Student: What is the target, and where does the binder sit on it?

Tutor: It is a CHAD domain-containing protein from Desulfosarcina ovata subsp. sediminis, possibly a single domain of it. The site is largely helical, with hydrophobic side chains interspersed with charged ones, mostly arginines and lysines.

Student: The target sequence is: MATDEITETRQRLRQLSSLSKQSWIDKKLRADLHEMRFRKAIKLALLMLQRRLESGVDGPFDPVISRKLDAISVLLND

The starting design, a 72-residue minibinder with three helices, is: MRELSAEQMREIIDELIDLIRAIMPDGDREEVREFQDAFLAYIDAREDGEDTSRAADDLERALERLLRERRR

Predicted complex (target, then binder):
């Protein structure tokens, strides 16, 4: 379900944020974790937008919007 | 892990802001602006070789505000 994926992504983002603030993490690993936080935040925004598009209506919507969401999703998964 | 280029990130934020405005009909423009500002600050910090921690924190905070449901 989309709600489950949003909840999981929010939890993962919280875990990454907490980990990135540990004092024992070296500079390179910390930068990598911040990039992962950045990517997860974008994914969460996309999931929220997809939920809103699906909310309350099961009809056609602007295919340009759907294609743009897919394009960003592809960039994040690559 | 491959990093997104600054060019890719700028393309993403331009598209993402357009999508947010198209899909979210209410007037939560402050949260959208805060999200965009934090996104751009992250890009700038990374390009300048500066610490991205504050920008990442700001981005997550703005996103949590965007995720908050409006009922009134």

How are replacements in the binder judged?

Tutor: Each trial is compared with the parent sequence, the best design so far. All structures and outcomes come from prediction, and none from an experiment.

Student: What do L16A and I23M do in the first trial?

Tutor: They make the design far less likely to bind, by the model. In the parent sequence, Leu16 on helix 1 rests against target Ile72, and Ile23 against target Leu49, Arg52, Leu53 and Ile65. The variant cannot be placed reliably, so there are no new contacts to apportion the blame.

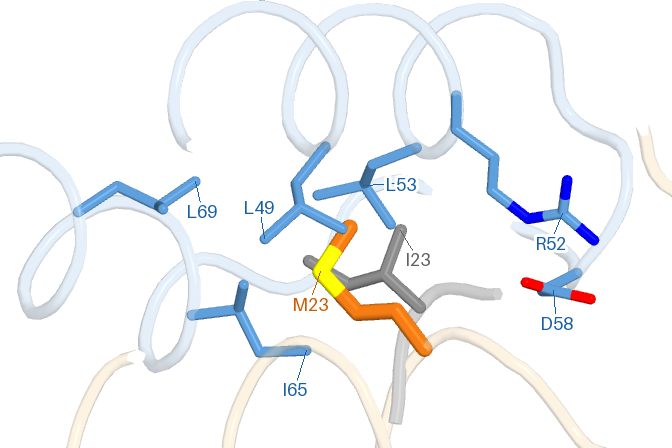
I23M is shown with the old side chain gray, the new one orange, and target residues including Leu49, Arg52, Leu53 and Ile65 blue. The close-ups each come from a single predicted structure, whose polar contacts are dashed; the text follows the consensus of the predictions, so the two can differ.

Student: What about I23M with R2P and M24V?

Tutor: The modelled interface deteriorates. Met23 gains a backbone hydrogen bond to target Arg52 but misses target Ile65. In the adjoining loop, Val24 gives up methionine's packing on target Leu49 and Arg52, while Pro2 loses a salt bridge to target Asp78. Any of these could contribute.

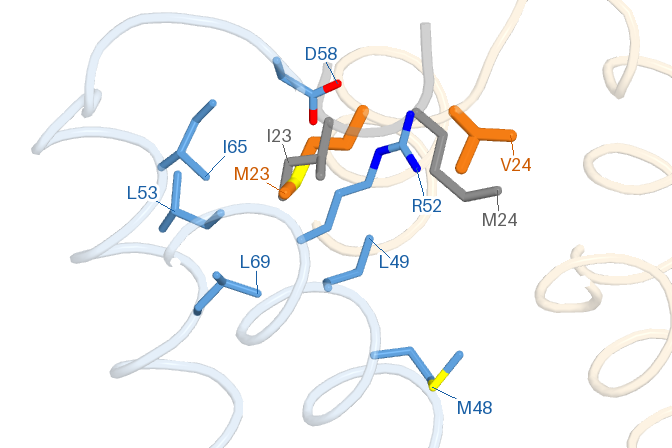
I23M and M24V appear with target Leu49, Arg52, Leu53 and Ile65.

Student: And L19F with I23L?

Tutor: Predicted affinity is lower. Phe19 keeps leucine's partners, target Ile65, Lys68 and Leu69, but Leu23 retains only target Leu49. Since leucine and isoleucine are isomers, this suggests that shape matters at position 23.

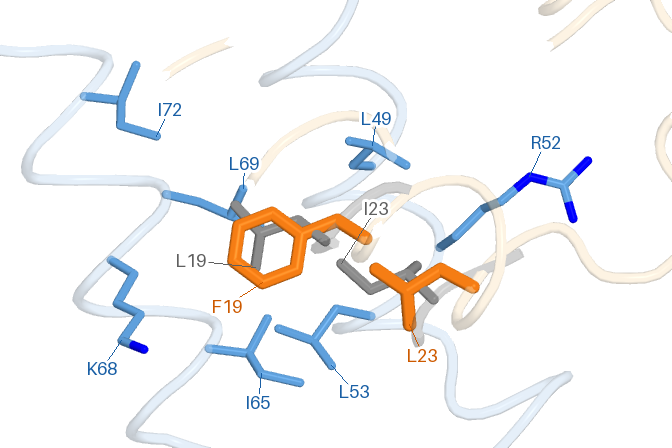
L19F and I23L are drawn with target Leu49, Ile65, Lys68 and Leu69.

Student: How do R2Q, A56S and L59F fare?

Tutor: They are predicted to be tolerated, with no real gain, so the parent sequence stays. On helix 3, Ser56 picks up target His34, and Phe59 adds target Arg37 to Phe38 and Ala41. Gln2 loses the bridge to target Asp78, which therefore seems dispensable.

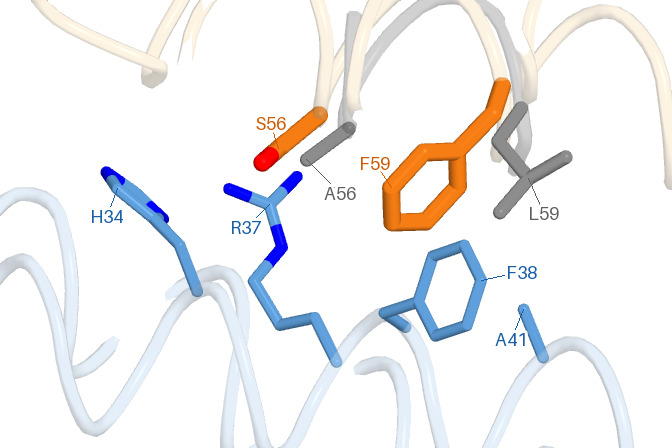
L59F and A56S appear with target His34, Arg37, Phe38 and Ala41.

Student: What happens with L16M, I23D and T52N?

Tutor: That design underperforms in silico. Asp23 forms a salt bridge with target Arg52 but leaves Leu53 and Ile65, probably a poor trade on such a hydrophobic patch. Met16 also shifts from target Ile72 to Ile42, and Asn52 makes fuller contact with target His34.

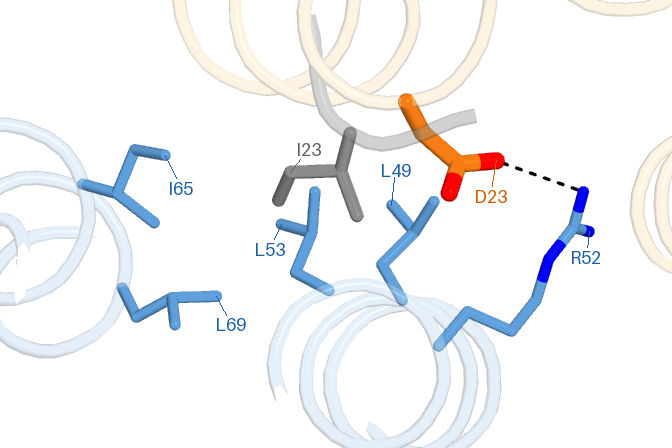
I23D is shown with target Leu49, Arg52, Leu53 and Ile65.

Student: What about R2H, M24F and R68E?

Tutor: Predicted affinity is about level. Phe24 preserves methionine's contacts and adds target Met48, so another large hydrophobic residue seems to fit. His2 keeps the backbone hydrogen bond to target Arg39, and the replaced Arg68 only brushes target Arg52.

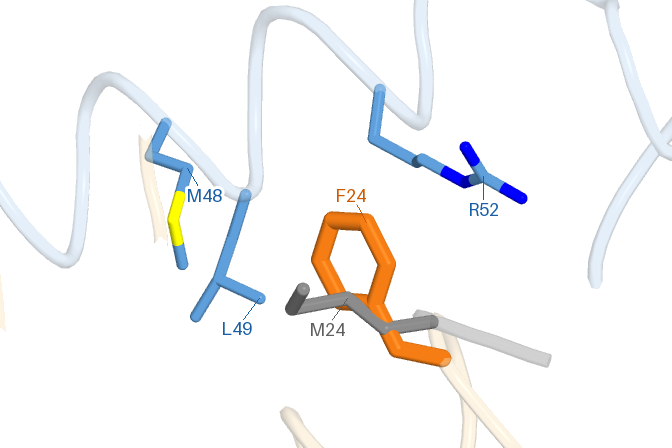
M24F is drawn with target Met48, Leu49 and Arg52.

Student: And L19V, I20L and D58N?

Tutor: The modelled interface is much the same. Val19 keeps leucine's partners and adds target Leu49, which position 20 touches with either side chain. Binder position 58 stays out of the interface.

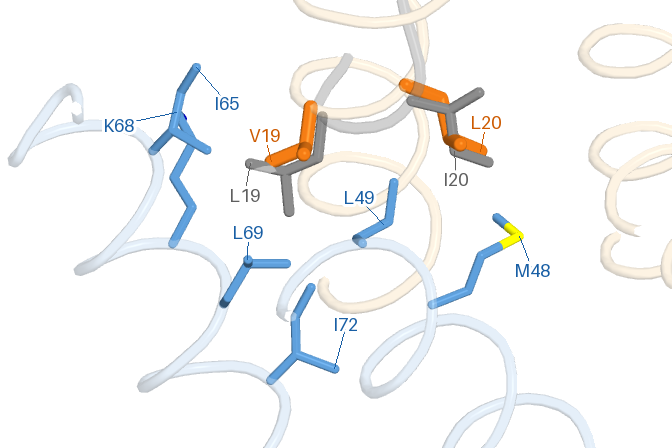
L19V and I20L appear with target Leu49, Ile65, Lys68 and Leu69.

Student: How does M24V do alongside A41E?

Tutor: The pair is predicted to be damaging. Val24 touches target Arg52 here but again misses Leu49. Binder position 41 has no lasting target contact either way, so valine's short reach is the likelier cause.

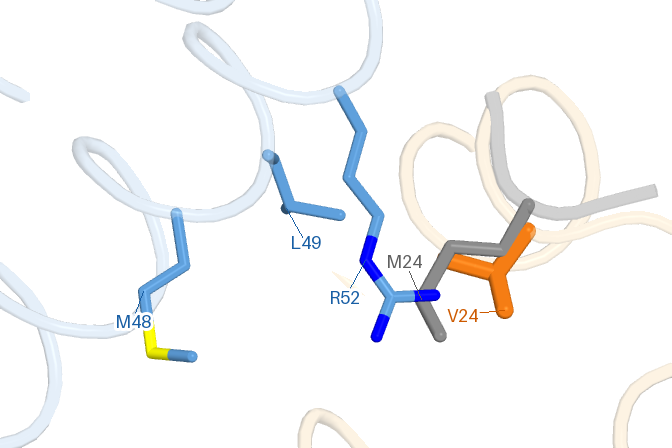
M24V is shown with target Met48, Leu49 and Arg52.

Student: What follows from E3N and L16V?

Tutor: The design is less likely to bind, by the model. Asn3 removes a negative charge near target Asp32 and Glu35, which sounds helpful. However, Val16 only grazes target Ile72, where leucine packs, so it may be too short.

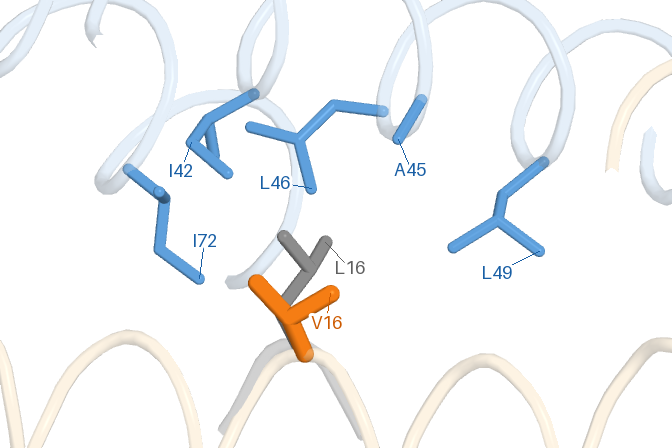
L16V is drawn with target Leu46, Leu49 and Ile72.

Student: What about I23N, E60V and E69Y?

Tutor: Predicted affinity is far lower, and no dependable complex emerges. Asn23 brings a polar group to a hydrophobic patch. Valine cannot reproduce Glu60's hydrogen bond to target Ser17 or its salt bridge to target Arg37. Both are plausible causes, though neither is isolated.

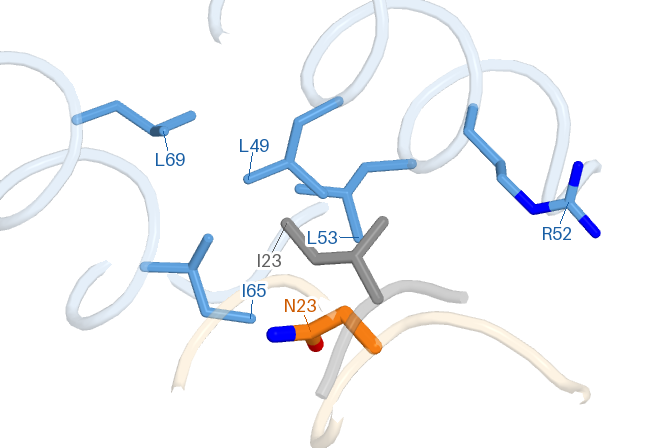
I23N appears with target Leu49, Arg52, Leu53 and Ile65.

Student: And E11R with A56I?

Tutor: The modelled interface improves, and this becomes the parent sequence. Ala56 hardly reaches target Arg37, whereas Ile56 lies against target His34, Arg37 and Phe38. Position 11 has no stable contact before or after, so filling that space is the likelier explanation, although the charge reversal could contribute.

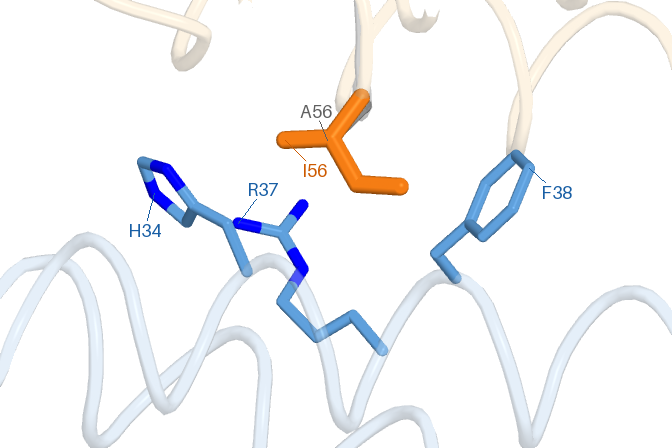
A56I is shown with target His34, Arg37 and Phe38.

Student: On that parent sequence, what do E3P, M9F and A22R do?

Tutor: They underperform in silico. Phe9 keeps methionine's contact with target Phe38 and adds target Glu35, from which Pro3 largely withdraws. Arg22 loses alanine's light touch on target Ile65. These small shifts offer no clear explanation.

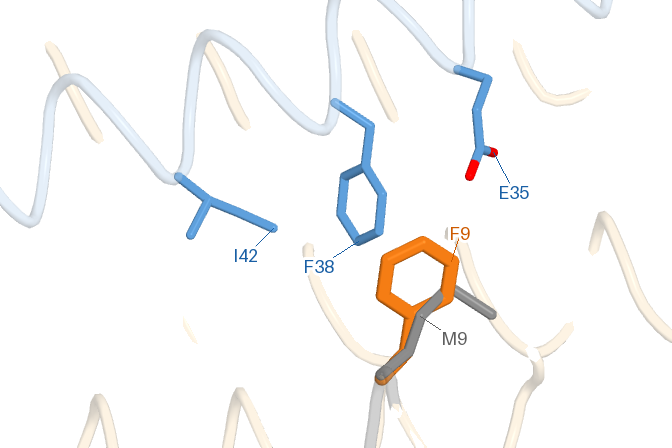
M9F is drawn with target Glu35, Phe38 and Ile42.

Student: How about M1H, E3Q and L67I?

Tutor: The design is about as likely to bind, by the model, and is not carried forward. Ile67 keeps target Met48 while exchanging target Ala45 and Arg52 for Arg10 and Leu44. His1 lets go of target Arg39, and Gln3 removes a like charge beside target Glu35, with no net benefit.

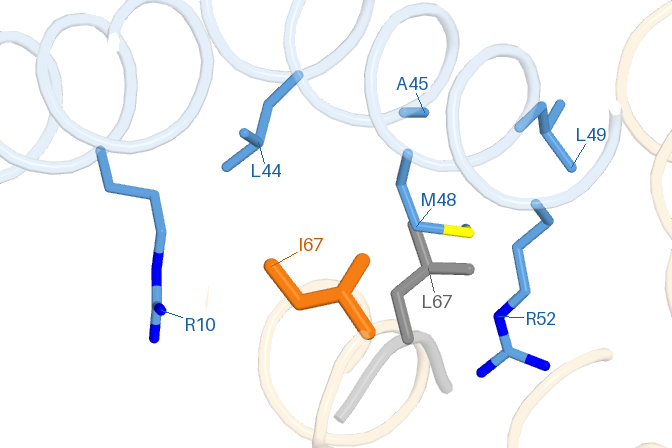
L67I appears with target Arg10, Leu44, Ala45 and Met48.

Student: What happens with M1S, E15L and Y42F?

Tutor: Predicted affinity is higher, and all three enter the parent sequence. Leu15 packs against target Lys68 and Ile72, while binder Asp18 takes over Glu15's salt bridge to that lysine. On helix 2, Phe42 loses tyrosine's hydrogen bond to target Glu35 but sits against it and Phe38. Ser1 releases target Arg39. Adding hydrophobic surface while preserving a charge pair may help, but no single replacement can take the credit.

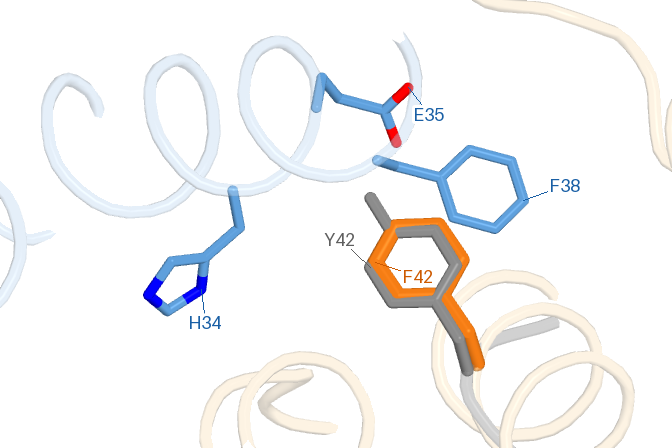
Y42F is shown with target His34, Glu35 and Phe38.

Student: And D14S, A22R and I23R?

Tutor: The modelled interface deteriorates sharply. Arg23 finds a salt bridge with target Asp58 but abandons target Leu53 and Ile65. Arg22 also leaves that isoleucine and brings positive charge near target Lys68, while position 14 stays clear. Lost packing and repulsion probably outweigh the new bridge.

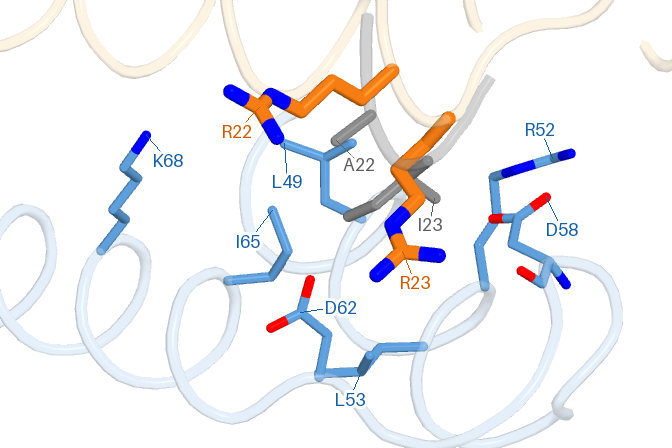
I23R and A22R are drawn with target Leu53, Asp58, Ile65 and Lys68.

Student: What does M9F do with R46M?

Tutor: Together they are predicted to be damaging. Phe9 touches target Ile42 as well as Phe38, but Met46 forfeits arginine's salt bridge to target Glu35. That loss may matter, though both designs containing Phe9 underperform, so the ring is also suspect.

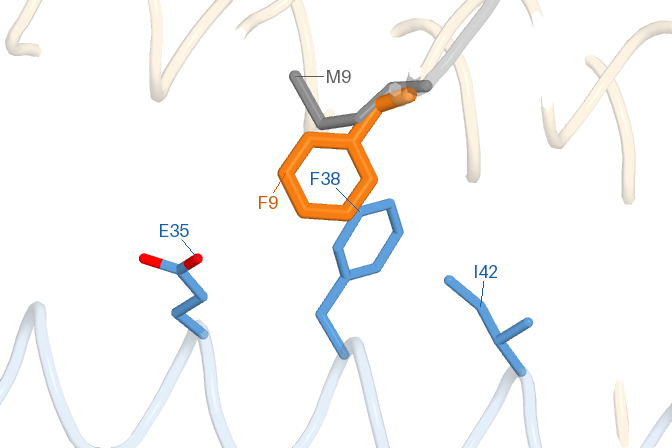
M9F appears with target Glu35, Phe38 and Ile42.

Student: What about L16F, D18G and E60Q?

Tutor: The design underperforms by a wide margin in silico. Phe16 reaches beyond target Ile72 to Ile42, Ala45, Leu46 and Leu49. However, Gly18 loses the bridge to target Lys68 and may loosen helix 1, while Gln60 reduces the bridge with target Arg37 to a hydrogen bond. Phe16 could also be crowded, since more contacts need not mean a better fit.

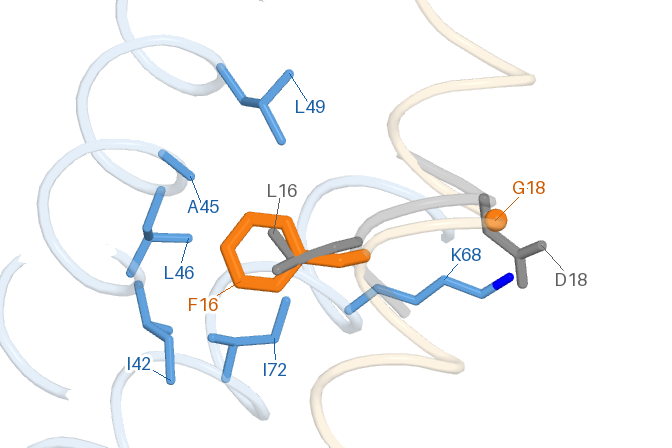
L16F and D18G are shown with target Ile42, Leu46, Lys68 and Ile72.

Student: How do S53Q, I56S and E69Y fare?

Tutor: Predicted affinity is lower. Ser56 loses isoleucine's packing, merely skimming target His34 and Arg37, although Gln53 settles against that histidine. Tyr69 trades a salt bridge with target Arg51 for contact with Arg52. The result fits a preference for bulk at position 56 without proving it.

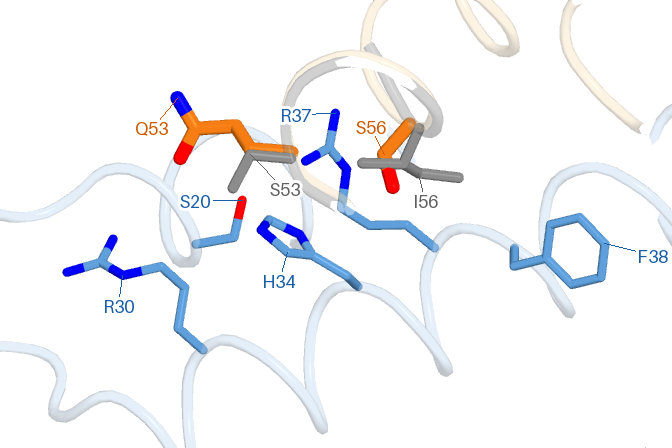
S53Q and I56S are drawn with target Arg30, His34, Arg37 and Phe38.

Student: And I12M with L19F?

Tutor: By the model, binding is less likely. Met12 adds target Leu76 to Ile42 and Leu75, and Phe19 swaps target Lys68 for Leu49. Binder Leu15 and Ile23 lose packing on target Lys68 and Arg52, respectively, so the ring may disturb its neighbours, as it may in the earlier L19F trial.

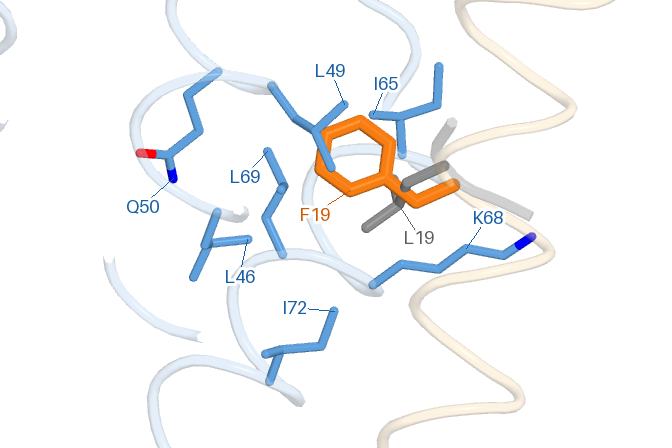
L19F appears with target Leu49, Ile65, Lys68 and Leu69.

Student: Which design is best overall?

Tutor: The one carrying E11R and A56I together with M1S, E15L and Y42F. It far outperforms the starting design in silico, and its interface is confidently predicted. Its sequence is: SRELSAEQMRRIIDLLIDLIRAIMPDGDREEVREFQDAFLAFIDAREDGEDTSRAIDDLERALERLLRERRR

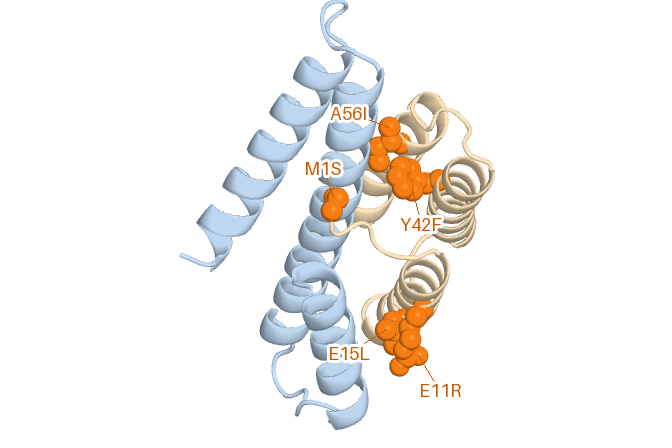
The whole final complex has the target pale blue, the binder pale orange, and side chains that differ from the start as orange spheres.

Student: So what does this target want from a binder?

Tutor: The replacements come in groups, so each preference is an inference. On helix 1, the predictions favor aliphatic side chains of a particular shape: Leu15 and Leu16 against target Ile72, leucine or valine at 19, and above all Ile23 against target Leu49, Leu53 and Ile65. Position 24 suits methionine or phenylalanine. Around target Phe38, they favor a hydrophobic cluster of binder Met9, Phe39, Phe42, Ile56 and Leu59.

They also favor keeping the salt bridges from binder Asp18, Arg46 and Glu60 to target Lys68, Glu35 and Arg37, respectively. They argue against resizing Leu16, or placing phenylalanine at 9 or 19, arginine at 22, valine at 24 or a small residue at 56. Polar or charged residues at 23 are disfavored too, even when they gain a salt bridge.